Student: A tryptophan sits on one of this target's strands, with leucines and valines around it. The target is a bacterial protein containing a LAGLIDADG homing endonuclease domain, and the design is a 79-residue minibinder.

Target: MVKMCSVRKISRKGLKSTEVGYFLAGFVEGEGSFNVSLHRKDDYKLGWQVVLSFNVSQKDRTILDMLKDKLKCGIIKTRRRDDLHSFDVTKAADIVEKVIPYFSKYPVMSRSKVVNFEIFCSIAELV

Starting design: MDEIKKFAEEAADEVIEFRQIAEKKGKLDDEAEQLDQAAAVAIILIFRHVAKDRDPEAAIEILREFLKRLRKLAKEIQQ

Tutor: That is the target's Trp48, part of a largely hydrophobic site that extends to a helix bearing Ile119, Ile123 and Leu126. The binder meets it with its second and third helices. Every structure and binding outcome here is computed, not measured.

Student: In the first round, does glycine in place of Ala38, with tyrosine in place of His49, improve predicted binding, or is it a liability?

Tutor: It's a large liability. In the binder's second helix, Ala38 rests against the target's Ile119, and His49 hydrogen-bonds to the backbone of Leu126. The variant has no reliable placement. Glycine can destabilize a helix and tyrosine needs more room, so either could be responsible.

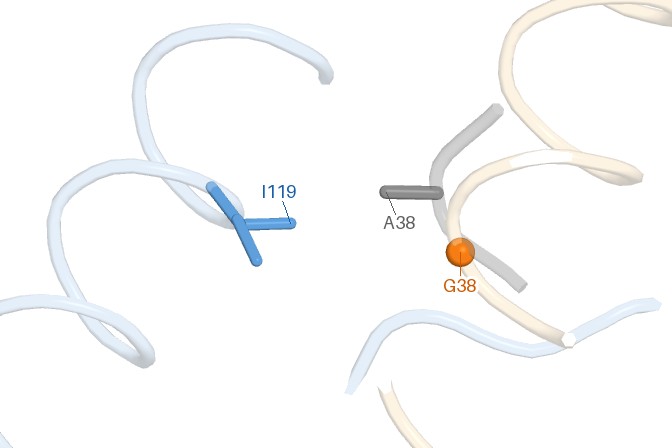
Glycine at 38, overlaid on the earlier pose by the target's Ile119, with the old side chain gray, the new orange and the target blue. Each close-up shows one of several predicted models, with close polar atoms joined by dashes; the text follows the consensus of the predictions, so the two can differ.

Student: Is predicted binding gained or reduced with glycine in place of Ala38 and methionine in place of Ala40?

Tutor: Reduced, again with an uncertain pose. Ala40, also in the second helix, has no lasting target contact to lose, while glycine removes the methyl group that meets the target's Ile119.

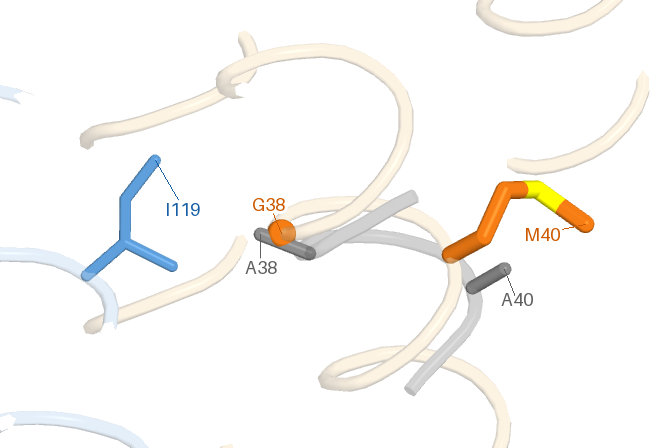
Glycine at 38 and methionine at 40, with the target's Ile119.

Student: Any predicted penalty from methionine in place of Ala40 alone?

Tutor: None; it's a bonus, and this becomes the running best. The contacts don't explain it: methionine finds no steady partner, and the binder's Glu31 loses its salt bridge to the target's Arg111. It does implicate glycine in the previous round.

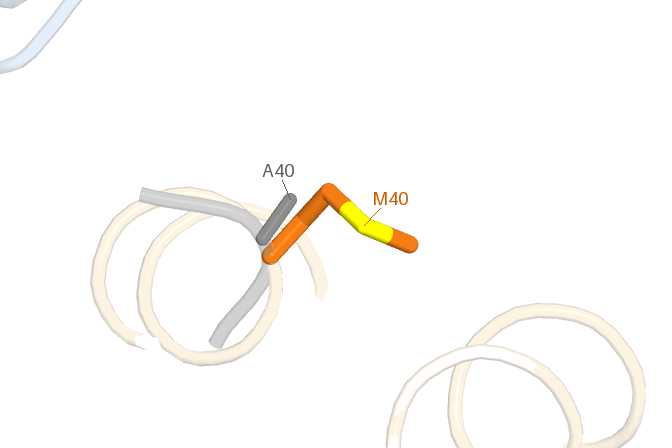
Methionine at 40, with no target residue near enough to draw.

Student: Does lysine in place of Ala58 enhance predicted affinity over the running best?

Tutor: No, it's comparable, so the alanine stays. From the third helix, alanine only grazes the target's Leu126. Lysine lies against it and forms a salt bridge with Glu125, perhaps too exposed to water to add much.

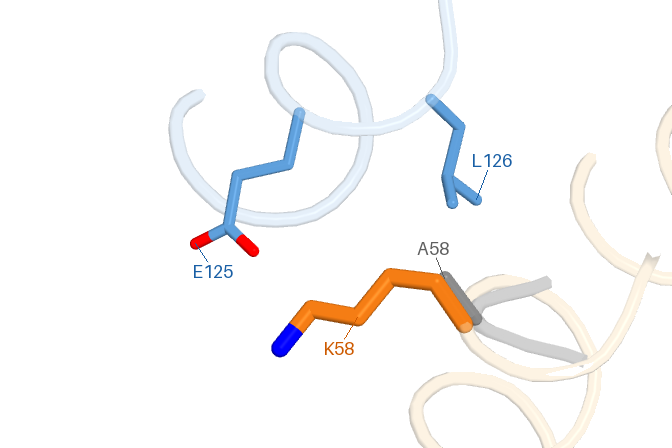
Lysine at 58, with the target's Glu125 and Leu126.

Student: A basic question: what does threonine in place of Glu31 do to predicted affinity?

Tutor: Reduces it. Early in the second helix, glutamate brushes the target's Arg111 and Val115, while threonine brushes Ser112 and Val115. Losing a negative charge near arginine may matter, though such faint contacts settle little.

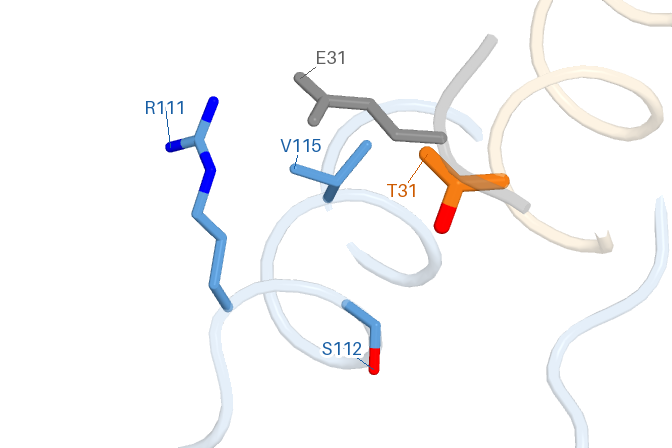
Threonine at 31, with the target's Arg111, Ser112 and Val115.

Student: Predicted weaker or stronger: threonine in place of Glu31 together with alanine in place of Val41?

Tutor: Stronger, and both mutations are carried forward. Since threonine alone hurts, the alanine appears responsible. Mid-helix, valine touches the target's Val36, Leu38, Val50 and Ile123, whereas alanine keeps only Val50. But the binder's Ala38 shifts from Ile119 to Ile123, its Ile44 gains Val50, and its Phe47 gains Leu46. A smaller side chain may let the whole helix settle better.

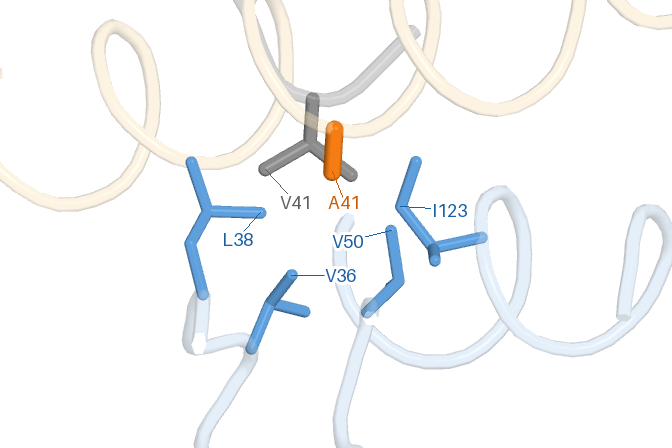
Alanine at 41, with the target's Val36, Leu38, Val50 and Ile123.

Student: Does phenylalanine in place of Leu45, with glutamate in place of Arg48, help or harm modelled binding?

Tutor: It harms it greatly, leaving no dependable pose. Further along the second helix, Leu45 nestles among the target's Val50, Leu126 and Val127, and Arg48 leans on Tyr44. A rigid ring might not fit the leucine's space, but this round can't separate that from the charge reversal.

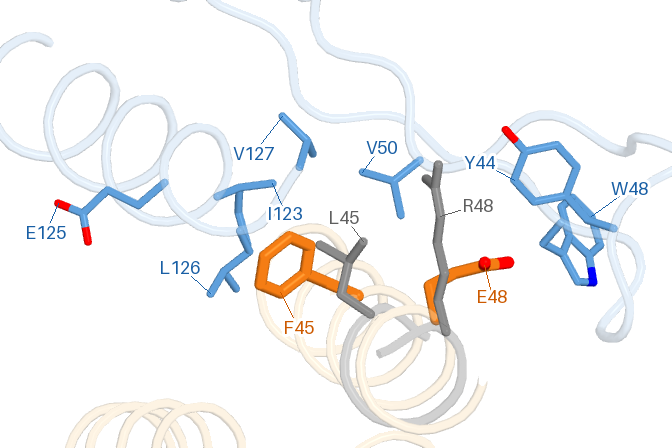
Phenylalanine at 45 and glutamate at 48, overlaid on the earlier pose near the target's Tyr44, Val50, Leu126 and Val127.

Student: Is computed binding gained or reduced with phenylalanine in place of Ala38 and methionine in place of Ala41?

Tutor: Sharply reduced, with no trustworthy placement. These alanines sit against the target's Ile123 and Val50, respectively. Crowding seems likely, though neither mutation is isolated.

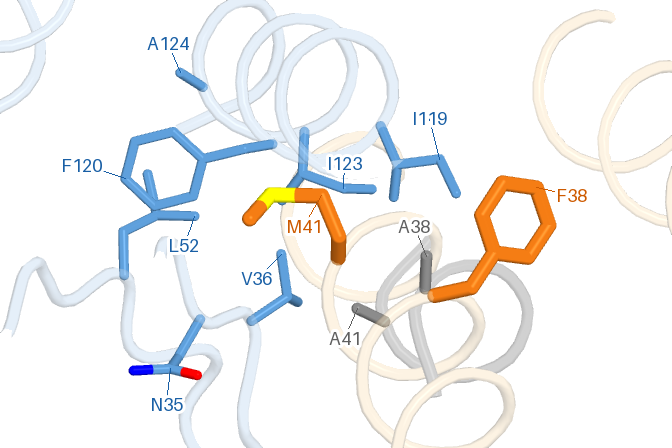
Phenylalanine at 38 and methionine at 41, overlaid on the earlier pose near the target's Val36, Ile119, Phe120 and Ile123.

Student: Any predicted penalty from alanine in place of Gln37 and phenylalanine in place of Arg48?

Tutor: Yes, a heavy one, and the pose is unresolved. Gln37, in the second helix, skims the target's Val36, Ser37 and Leu38, while Arg48 meets Tyr44. Both polar side chains turn hydrophobic, and it's unclear which matters.

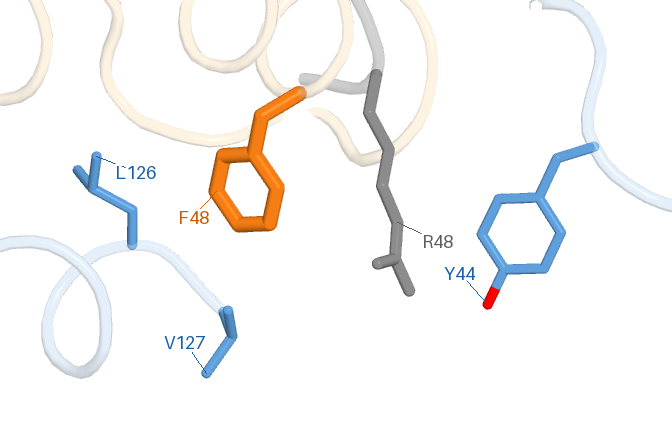
Phenylalanine at 48, overlaid on the earlier pose near the target's Tyr44, Leu126 and Val127.

Student: Does valine in place of Ala59, with leucine in place of Arg69, show enhanced predicted affinity?

Tutor: No, it's greatly diminished. In the third helix, valine keeps alanine's contact with the target's Leu126, but leucine loses arginine's light touch on Val115 and Ile119. The binder's Gln34 gains hydrogen bonds to the backbone of Phe34 and Asn116, yet its Ile44 leaves Val50 and its His49 releases Leu126. Either mutation may be unseating the second helix.

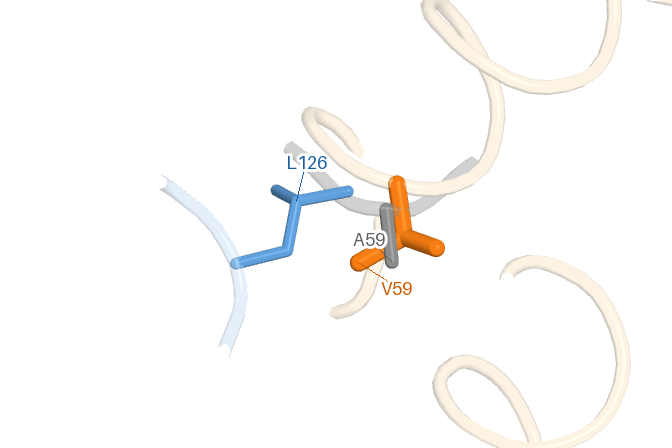
Valine at 59, with the target's Leu126.

Student: What do phenylalanine in place of Ile44 and asparagine in place of Phe66 do to expected affinity?

Tutor: Lower it a great deal. At 44, the ring keeps the target's Trp48 and Val50 but trades Leu38 for Leu46. In the third helix, Phe66 covers the target's Ile119, Ser122 and Ile123, whereas small, polar asparagine just grazes Ile119. The binder's Leu35, Ala38 and Phe47 lose contacts too. Lost hydrophobic coverage is a plausible cause, with the blame undivided.

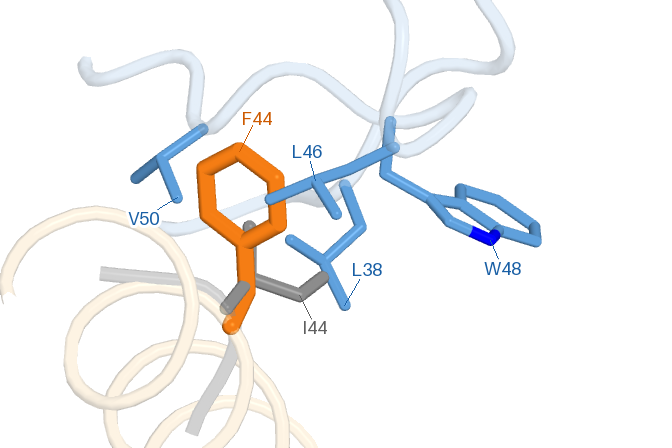
Phenylalanine at 44, with the target's Leu38, Leu46, Trp48 and Val50.

Student: Weaker or stronger in the prediction: valine in place of Ala51?

Tutor: Much weaker, without a credible pose. Ala51, near the end of the second helix, has no steady target contact, so contacts offer no explanation. Valine's branched side chain may suit the helix poorly.

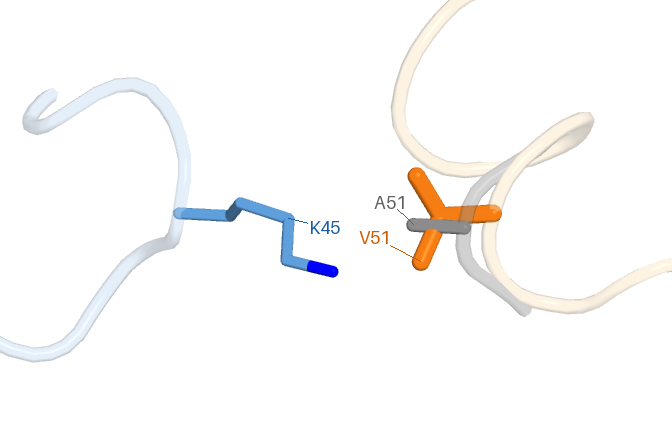
Valine at 51, with the target's Lys45.

Student: Does glutamate in place of Arg48, by itself, improve predicted binding, or is it a liability?

Tutor: It improves binding in the prediction and joins the running best. Arginine's contact with the target's Tyr44 gives way to a faint one with Trp48, which hardly explains a gain. Negative charge may suit the lysine-containing loop nearby. The earlier pairing's loss now points toward phenylalanine at 45.

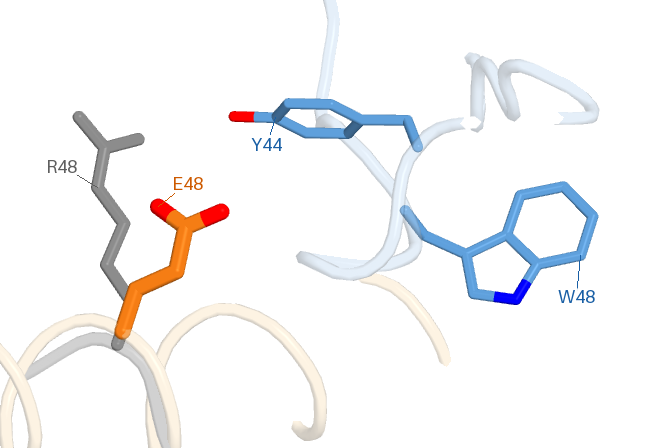
Glutamate at 48, with the target's Tyr44 and Trp48.

Student: Is modelled binding gained or reduced with lysine in place of Leu45?

Tutor: Greatly reduced, and the placement becomes uncertain. Lysine would put a charge among the target's Val50, Leu126 and Val127. Taken with phenylalanine, this suggests that the spot needs both leucine's hydrophobicity and its shape.

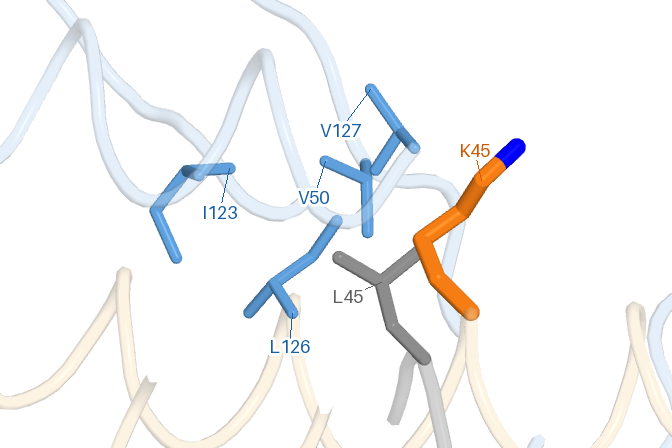
Lysine at 45, with the target's Val50, Ile123, Leu126 and Val127.

Student: Any computed penalty from isoleucine in place of His49?

Tutor: Yes, a large one, with no settled pose. Histidine both rests on the target's Leu126 and hydrogen-bonds to its backbone. Isoleucine's side chain cannot make that bond. Tyrosine can hydrogen-bond, but its reach is different, so geometry may matter too.

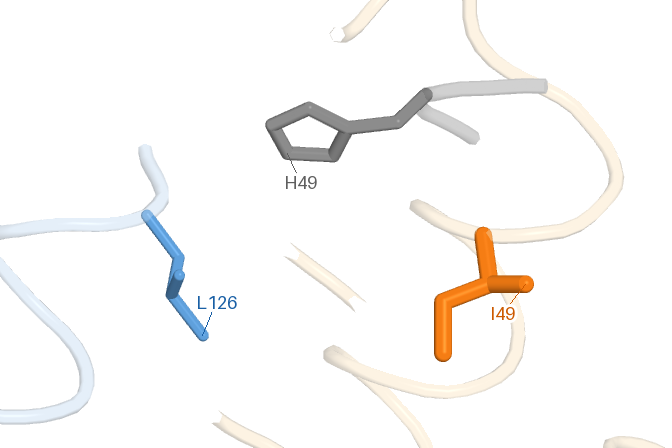
Isoleucine at 49, overlaid on the earlier pose by the target's Leu126.

Student: Does asparagine in place of Gln37 show enhanced predicted affinity over the running best?

Tutor: No, it's much diminished. Glutamine only skims the target's Val36 and Leu38, while the shorter asparagine rests on Val36 and hydrogen-bonds to its backbone. The binder's Gln34 exchanges its close fit against Asn116 for Ile119 and bonds to the backbone of Phe34 and Asn116. However, its Ile44 leaves Leu38 and its His49 lies less closely on Leu126. Those losses may outweigh the new bonds.

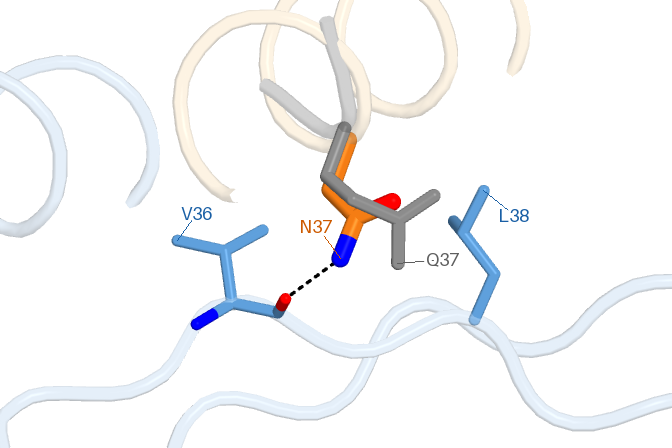
Asparagine at 37, with the target's Val36 and Leu38.

Student: What does asparagine in place of Gln37, with lysine in place of Ala58, do to predicted affinity?

Tutor: Raises it, and both are carried forward. Asparagine again bonds to the backbone of the target's Val36, and the binder's Gln34 bonds to that of Phe34, Val36 and Asn116. Lysine pairs with Glu125 and lies on Leu126, and this time Ile44 and His49 keep their contacts. Neither mutation helps alone, although lysine's solo round uses an earlier design. Perhaps lysine steadies one end of the interface while asparagine fastens the other.

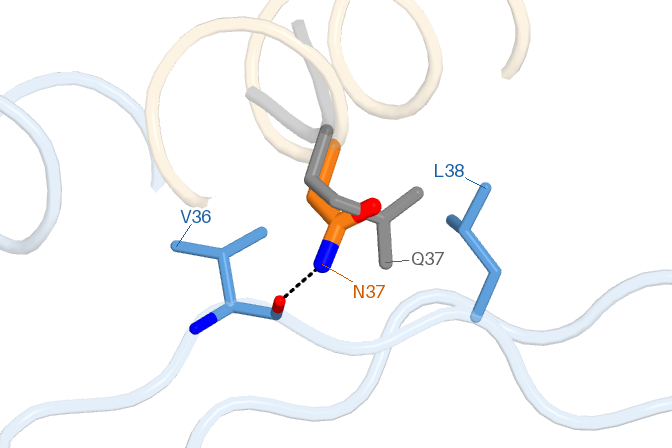
Asparagine at 37, with the target's Val36 and Leu38.

Student: Predicted weaker or stronger: leucine in place of Gln34 and tyrosine in place of Phe66?

Tutor: Far weaker. The pose shifts, neither new side chain holds a steady contact, and the binder's Ile44 leaves the target's Leu46. Leucine cannot make glutamine's hydrogen bonds, and tyrosine brings a hydroxyl to the surface around Ile119 and Ile123. Either could dislodge the binder.

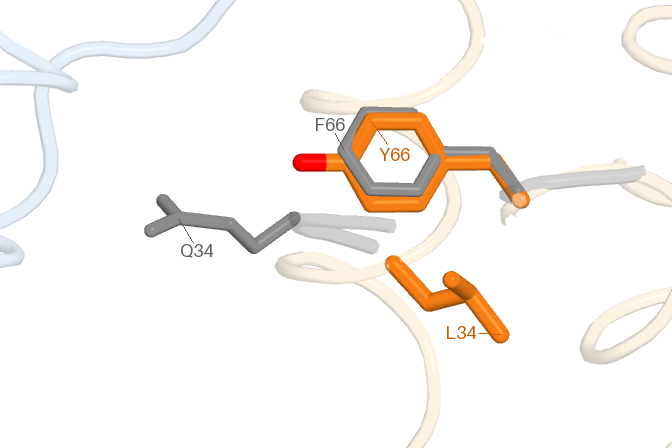
Leucine at 34 and tyrosine at 66, with the old binder overlaid on the new pose and no target residue near enough to draw.

Student: Does valine in place of Ile44 improve computed binding, or is it a liability?

Tutor: Neither; it's about neutral, and isoleucine stays. Isoleucine reaches the target's Leu38, Leu46, Trp48 and Val50, while valine keeps only Val50, and the binder's Gln34 settles against Asn116. That wider reach seems dispensable here.

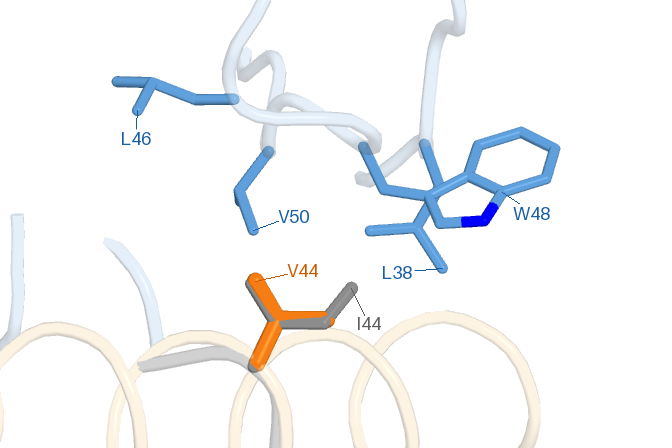
Valine at 44, with the target's Leu38, Leu46, Trp48 and Val50.

Student: Which design comes out best overall?

Tutor: The one with Thr31, Asn37, Met40, Ala41, Glu48 and Lys58. Its predicted binding is far better than the start's, with a confidently modelled interface in which Met40 now touches the target's Leu38.

Final design: MDEIKKFAEEAADEVIEFRQIAEKKGKLDDTAEQLDNAAMAAIILIFEHVAKDRDPEKAIEILREFLKRLRKLAKEIQQ

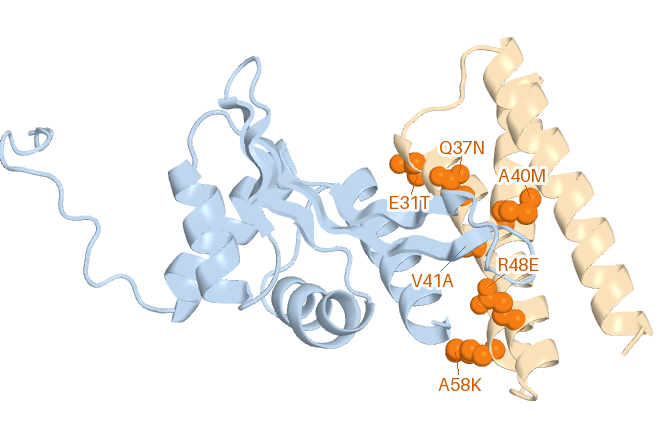
The final complex, with the target pale blue, the binder pale orange and the side chains that differ from the start as orange spheres.

Student: So what does this target want from a binder?

Tutor: The predictions favor a closely seated helix, with alanines at binder positions 38 and 41 facing the target's Ile123 and Val50. Around them go hydrophobic side chains: leucine at 45 among Val50, Leu126 and Val127, isoleucine or valine at 44, and probably phenylalanine at 66 over Ile119 and Ile123. Polar anchors flank this core, with Gln34 and Asn37 bonding to the target's strand backbone, His49 to the backbone of Leu126, and Lys58 pairing with Glu125. Asn37 is favored only alongside Lys58. Methionine at 40 and glutamate at 48 also help, for less clear reasons.

The predictions argue against glycine at 38, lysine at 45, isoleucine at 49 and valine at 51. Less directly, they discourage bulk at 38, 41 and 45. Above all, they favor adding hydrogen bonds only when the hydrophobic core stays seated.